# Fitting a minibinder to a mixed surface on a Trm112 family protein

The target, a Trm112 family protein from Amycolatopsis, posed a problem of mixed chemistry. Its site placed leucine, valine, isoleucine and methionine side chains beside lysine and arginine, so a binder had to cover nonpolar surface while accommodating charge. No binding was measured; all structures and effects described here were computed predictions.

Target sequence: MTLDRHLLTVLACAIDKHALLYFADDQILYNPRLRRLYRIESGIPMMRADLASPVDEPRHRDLVRRAPAEASATLGESVDAVVSTVD

Starting minibinder, 94 residues: DDLVKASDINVVGVALRDKKGNVIVHLIIFIRDKNGNITTHVVLIPVKKSGDHTLTARVEDKGRIIELEVKVDVDILPDRVVAGVTKKYRIIKQ

A model of the two together, with the target as the first chain:
């Protein structure tokens, strides 16, 4: 199930207000800067700061490694731009 | 008997600057029908300042007019703008 393309152009992290990494297979929107994820439930992104879940180091490394091949960035950003702001 | 329930509606709000620098709240409204199918609606509402806003959105969903009151908190920043929207909304007319 794929998130609507329009949503990819407008969604941003509720906490730091920057682009997110969309992983369609995982059904999440991921902030690699703050290590917070948002779930997408039945095609609906749960975009509130209090609904963001923390991500531990192993999962963060896994998501960042997978992002070039598997993710799309929101707000018209490139995946490379979003990932390069970490580390 | 075919009225939309509040529990079948989800609202996501994002505030972004347009090409002219105006701050526009994008209300993305998801409505679930009896079969679990989801219809998506987008309502664009300009705002001028940071803070709490109470916004009214009117949508047509499957031939029905639904009016919603949505509370959003807008944080206007020089290079980015994002509103966090809770699921706190109410149906004011249908």
């Amino acid at each position: 199930m794929t998130l609507d393309r329009h949503l990819l152009t407008v969604l941003a992290c509720a906490i730091d207000k920057h682009a997110l990494l969309y992983f369609a297979d995982d059904q999440i929107l991921y902030n690699p800067r703050l290590r917070r994820l948002y779930r997408i439930e039945s095609g609906i992104p749960m975009m509130r700061a209090d609904l963001a879940s923390p991500v531990d180091e192993p999962r963060h490394r896994d998501l960042v490694r997978r992002a070039p091949a598997e993710a799309s960035a929101t707000l018209g950003e490139s995946v490379d731009a979003v990932v390069s702001t970490v580390d | 008997d075919d009225l939309v329930k509040a529990s079948d509606i989800n609202v996501v709000g994002v505030a972004l600057r347009d090409k002219k620098g105006n701050v526009i709240v994008h209300l993305i409204i998801f409505i679930r029908d009896k079969n679990g199918n989801i219809t998506t609606h987008v309502v664009l509402i300009p705002v001028k300042k940071s803070g709490d806003h109470t916004l009214t959105a009117r949508v047509e969903d499957k031939g029905r007019i639904i009016e919603l009151e949505v509370k959003v908190d807008v944080d206007i920043l020089p290079d980015r703008v994002v509103a966090g929207v809770t699921k706190k909304y109410r149906i004011i007319k249908q």

Each step changed the parent sequence, meaning the best design up to that point, and was compared with it. Every changed residue belonged to the binder.

## The nonpolar patch and the binder loop

Step 1 combined F30D, R32K and K87E. F30 had packed against target L7, I44 and P45, while R32 grazed target I44 and K87 grazed target R48. The variant's predicted interaction kept roughly the strength of the parent's, and it was not adopted. The pose shifted, with D30 touching only I44. New contacts, including a hydrogen bond from binder N10 to the target P45 backbone, may have offset the lost ring.

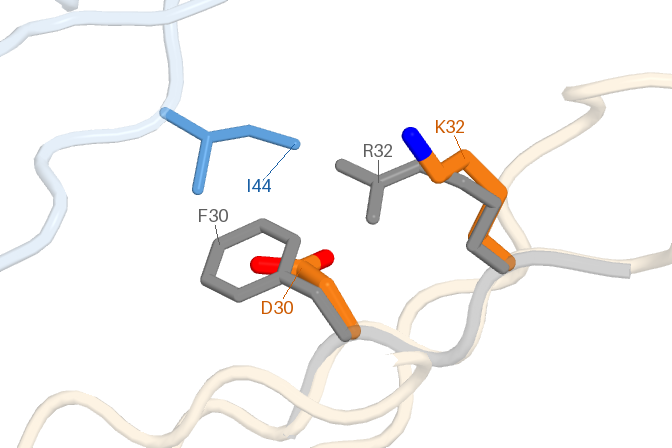
F30D and R32K near target I44, with old side chains in gray, new ones in orange and target residues in blue. Dashes in these pictures mark polar contacts in a single prediction; the text counts only contacts that most of the models share.

Step 2 introduced Y89P at a loop position without steady target contact. Predicted binding was about level, so the parent sequence stayed. The proline brushed target R48, and contacts gained around target K17 and R48 perhaps balanced packing lost at target L11, P45 and H18.

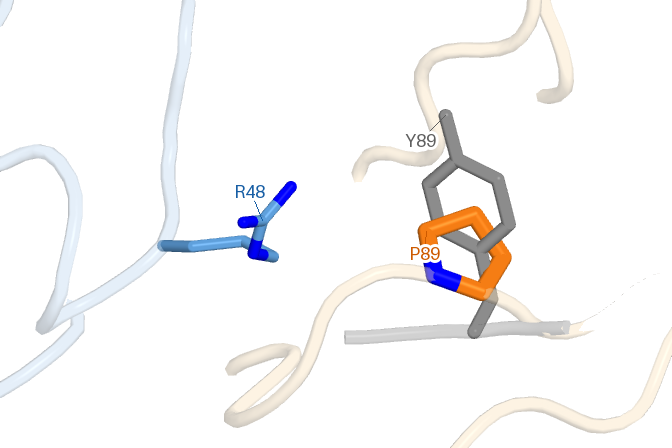
Y89P beside target R48.

Step 3 made I28L in strand 2, where isoleucine had rested on target L7. In the model, this appeared to leave the binder no better or worse at binding, and it was set aside. Leucine kept the contact, suggesting that either nonpolar shape could serve.

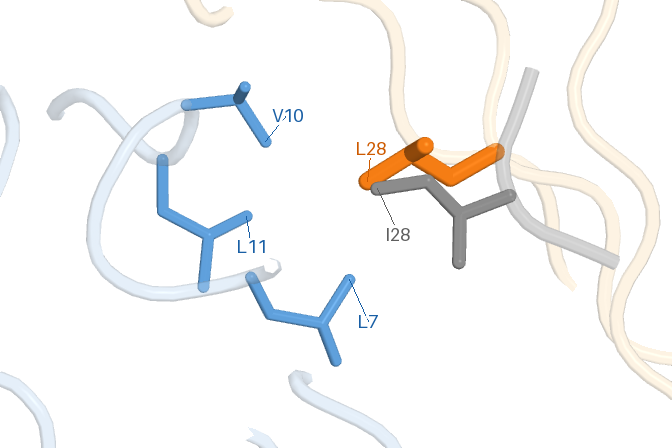
I28L with target L7, V10 and L11.

Step 4 made V12K in strand 1, where valine had packed against target M47. The binder was then predicted to bind more loosely, and the change was dropped. The complex could not be modelled reliably, plausibly because a long, charged side chain suited this nonpolar spot poorly.

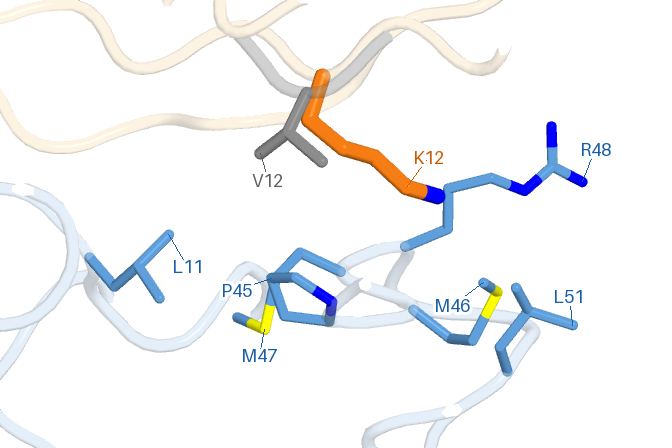
V12K among target L11, P45, M46, M47 and R48.

## Around target K17 and I44

Step 5 paired D75L with K88E. D75 had packed against target K17 and formed a salt bridge with it; K88 had no steady contact. The predicted interaction gained strength, and the variant became the parent sequence. In a shifted pose, L75 lay against K17 and E88 against target R48. Binder D73 also packed on K17, R80 hydrogen-bonded to its backbone, and V12 reached target P45. Leucine may have suited the lysine's hydrocarbon stem while D73 met its charge, although this step could not separate the two changes.

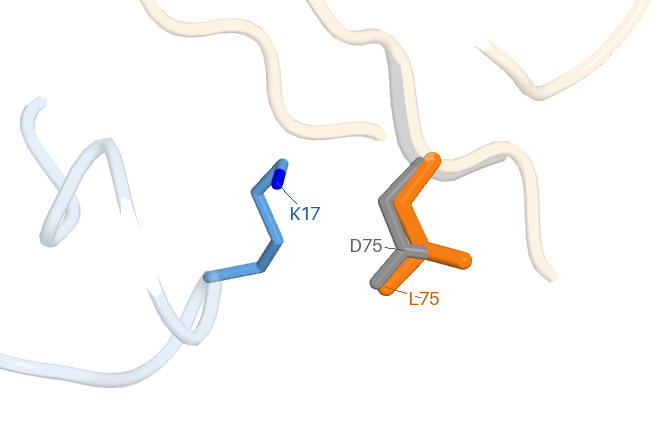
D75L beside target K17.

Step 6 combined D73E, L75W and R80S. All three old residues had engaged target K17, through a salt bridge, packing and a backbone hydrogen bond, respectively. Predicted binding was lower, and the variant was discarded. Its placement was uncertain. A longer acid, a bulky ring or the missing arginine could each have upset the fit.

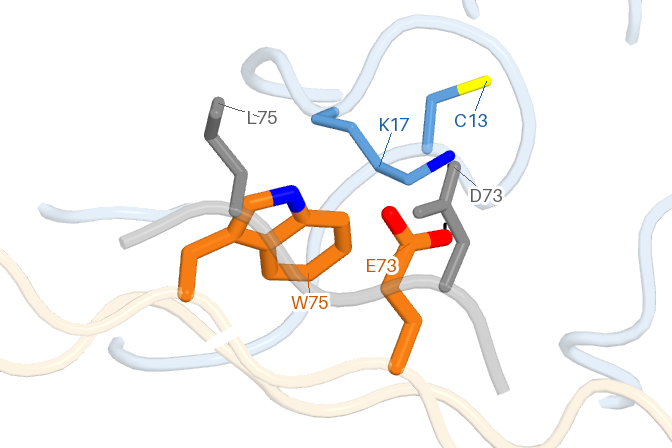
D73E and L75W near target C13 and K17.

Step 7 made F30L alone, replacing a ring that lay against target I44. In the model, this left the binder far worse at binding, and it was rejected. No dependable pose emerged, so nonpolar character alone seemed insufficient. Since aspartate had been tolerated in step 1, with other changes and a different parent, the need for the ring probably depended on context.

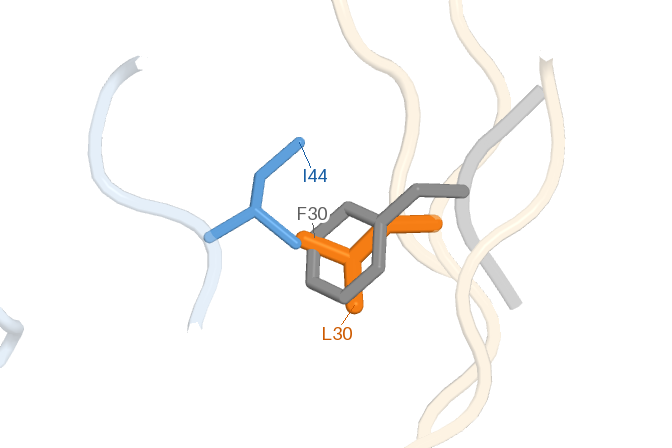
F30L beside target I44.

Step 8 combined F30Q, I65T and K87G. F30 had contacted target I44, I65 had no steady partner, and K87 skimmed target R48 and D50. The binder was expected to bind more loosely, so the parent sequence stood. The model found no convincing arrangement. Loss of the ring was a reasonable suspect, though glycine could also have loosened the loop.

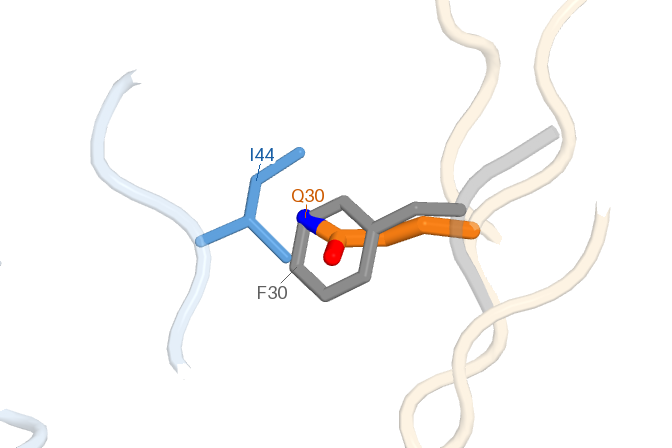
F30Q beside target I44.

## Binder residue 88 and the strand contacts

Step 9 brought together R64K, I65T and E88K. Only E88 had made a steady contact, with target R48. The predicted interaction held about the parent's strength, and the changes were not kept. K88 still packed on R48 despite the reversed charge, while the other two residues remained without steady partners.

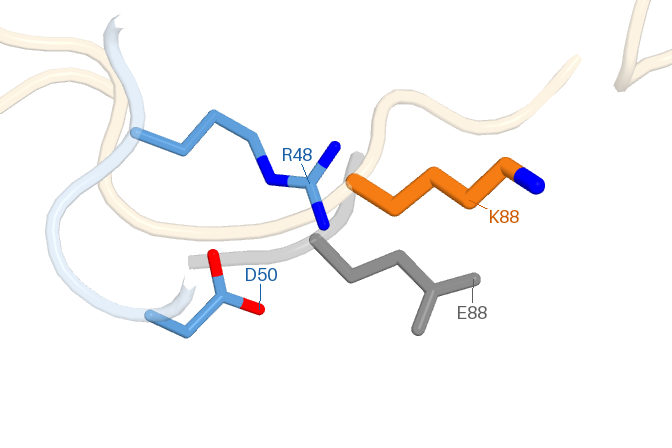
E88K near target R48 and D50.

Step 10 paired N10D with R80M. N10 had packed against target M46, and R80 had hydrogen-bonded to the target K17 backbone. Computed binding was lower, and the pair was dropped. No pose could be trusted. Methionine's side chain could not supply that hydrogen bond, and aspartate put a charge at a nonpolar contact; either might have mattered.

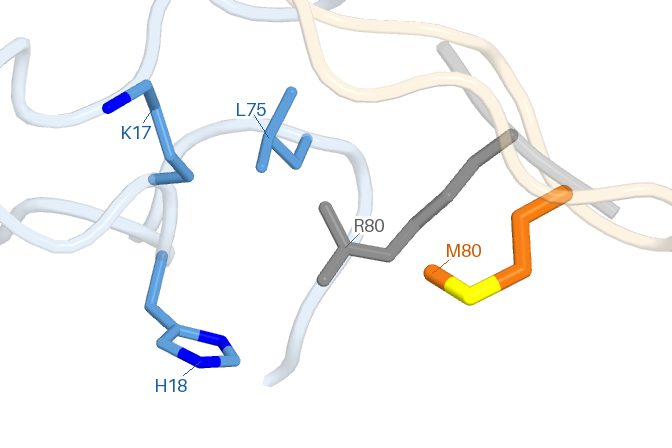
R80M near target K17 and H18.

Step 11 combined V12S, R80L and E88D. V12 had lain against target P45 and M47, R80 had bonded to the target K17 backbone, and E88 had touched target R48. The modelled binder appeared far worse at binding and was discarded. Its position was unresolved, possibly because nonpolar packing and a hydrogen bond were removed together.

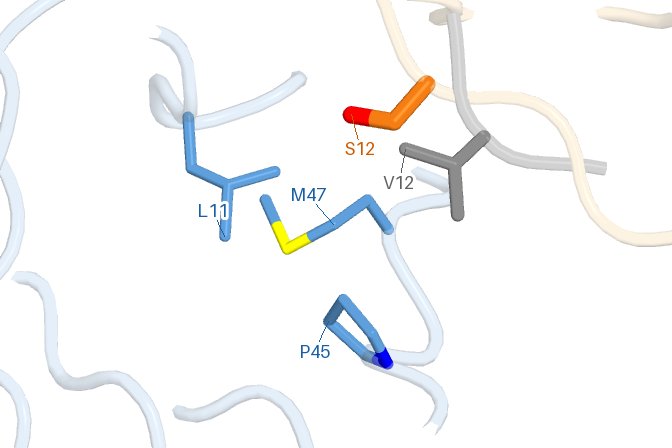
V12S with target L11, P45 and M47.

Step 12 made E88K alone, at the contact with target R48. The binder was predicted to bind about as before, and E88 was retained. Lysine again packed on R48, although binder V12 lost touch with target M47. Charge at position 88 thus seemed unimportant, pointing to D75L as the likelier source of the gain in step 5.

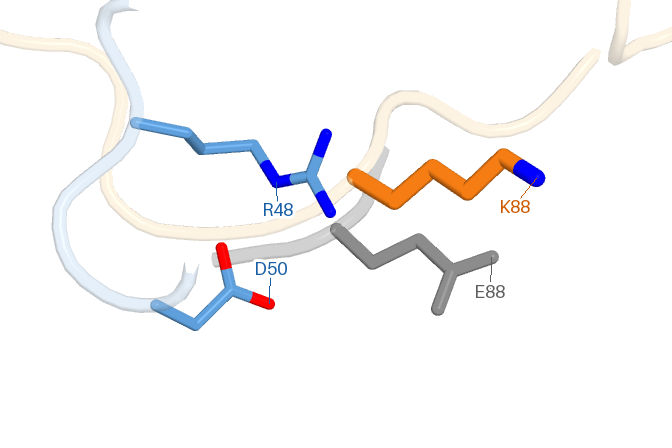
E88K alongside target R48 and D50.

Step 13 combined F30S, V85E and T86S. F30 had touched target I44, and T86 had grazed target A14, A49 and D50. V85 had packed on target R48 and shared a backbone hydrogen bond with target A49. The predicted interaction lost much of its strength, and the variant was rejected. Without a credible pose, the cause remained open, but two nonpolar contact residues had become polar at once.

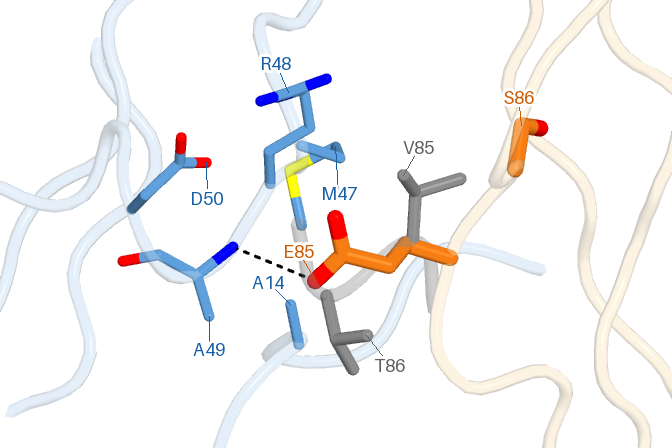
V85E and T86S near target A14, M47, R48, A49 and D50.

Step 14 combined L75Y, T86V and E88Q. L75 had lain on target K17 and E88 on target R48, with T86 lightly touching target A14, A49 and D50. Modelled binding was lower, so the parent sequence remained. The pose was unreliable. As in step 6, a large ring at position 75 may have crowded K17, but neither step isolated that change.

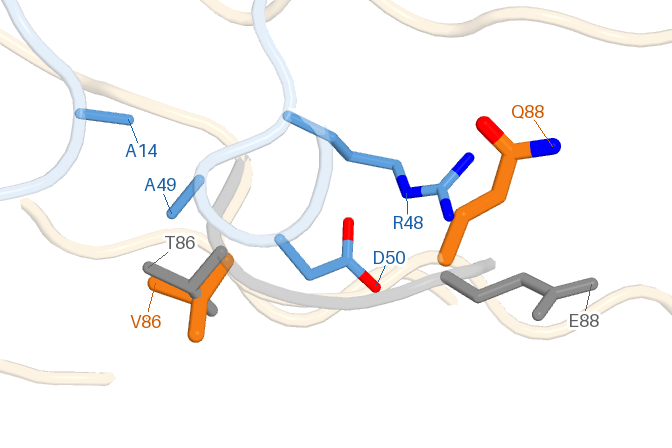
E88Q and T86V near target A14, R48, A49 and D50.

## Strand 6 and its surroundings

Step 15 combined D2N, I29T and V82A. Of the old residues, only V82 had a steady contact, against target K17. In the model, the binder appeared far better at binding, and this became the parent sequence. A82 still packed on K17, while N2 and T29 made no steady contact. Alanine might have given the lysine more room, but the contacts did not explain the gain or single out one change.

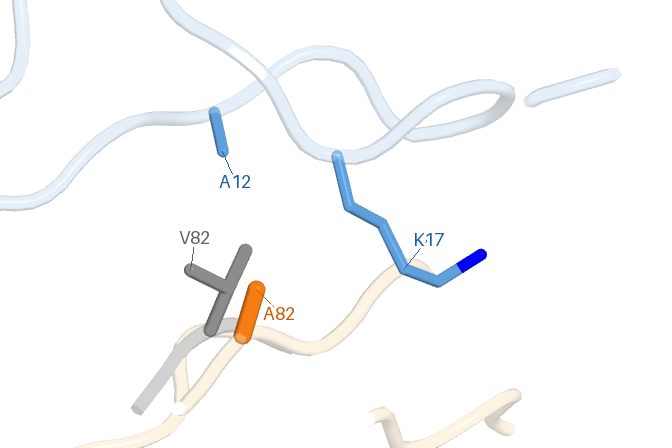
V82A near target A12 and K17.

Step 16 made V85R, where valine had packed on target R48 and bonded to target A49 backbone to backbone. The binder was predicted to bind much more loosely, and the change was dropped. No reliable complex emerged. Repulsion from R48 was conceivable, but the glutamate variant in step 13 had also fared badly, so a need for a compact, uncharged residue fitted both results better.

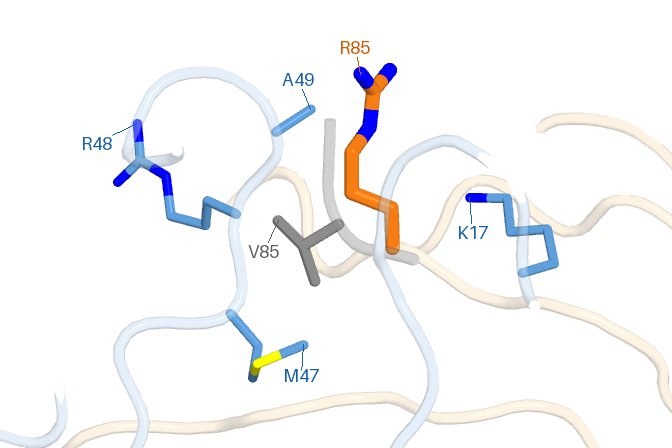
V85R among target K17, M47, R48 and A49.

Step 17 paired V12A with D73E. V12 had packed against target P45 and M47, and D73 had formed a salt bridge with target K17. The predicted interaction was far weaker than the parent's, and the pair was rejected. The model could not place the binder with confidence. Alanine may have underfilled the nonpolar contact, or glutamate's extra length may have misplaced the charge.

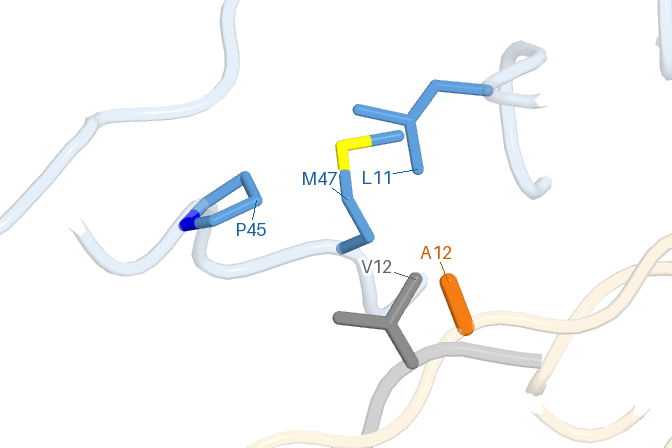
V12A with target L11, P45 and M47.

Step 18 made Y89P in the current parent sequence, where tyrosine brushed target R48. Predicted binding was higher, and the change was kept. Proline made no steady target contact, so any benefit was probably indirect, perhaps from stiffening the loop. The same change had been neutral in step 2, showing that its predicted effect depended on the surrounding sequence.

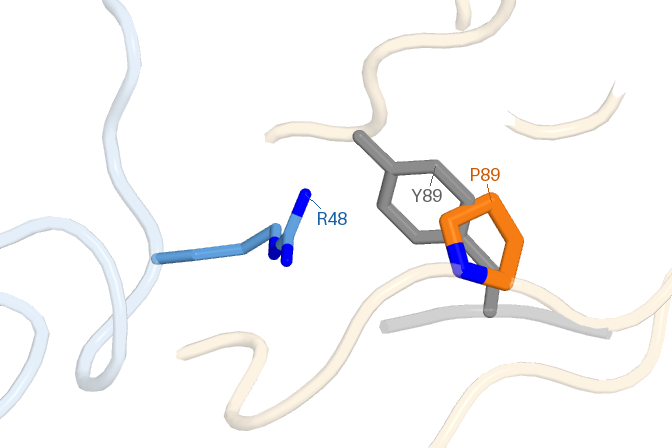
Y89P near target R48.

## The assembled interface

The best design overall came from step 18 and carried D2N, I29T, D75L, V82A, K88E and Y89P. It had a confidently modelled interface and was predicted to bind far better than the starting design.

Final sequence: DNLVKASDINVVGVALRDKKGNVIVHLITFIRDKNGNITTHVVLIPVKKSGDHTLTARVEDKGRIIELEVKVDVLILPDRVAAGVTKEPRIIKQ

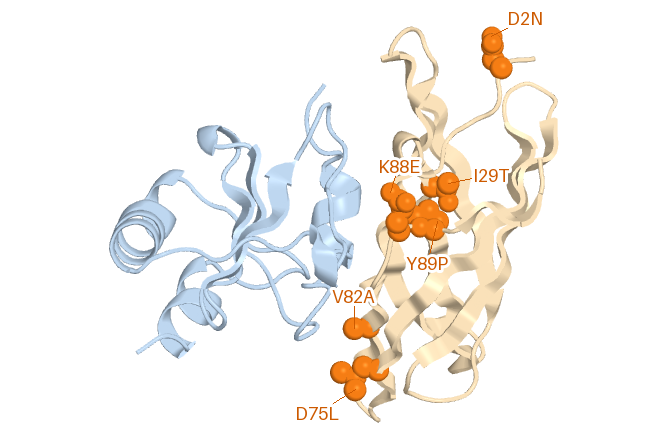
The final complex, with the target in pale blue, the binder in pale orange and side chains differing from the start as orange spheres.

The predictions favored nonpolar cover for the target's nonpolar patch: binder V12 on target M47, V14 and L16 on target V10, and F30 and I38 on target I44. Binder N10 also rested on target I44 and M46. Of these binder residues, V14, L16 and I38 were never varied.

Around target K17, the favored arrangement was a short acid at binder position 73, leucine at 75, a small residue at 82, and arginine at 80 hydrogen-bonding to the K17 backbone and target H18. These preferences rested on combined changes and were individually less certain. At target R48 and A49, the predictions favored compact V85 with its backbone hydrogen bond, accepted either charge at binder position 88, and preferred proline at 89 once the other changes were present.

The clearest things to avoid were lysine at binder position 12, arginine at 85 and, in the later pose, giving up the ring at 30. More tentatively, the predictions disfavored shrinking V12, lengthening D73, placing large rings at 75 and replacing R80.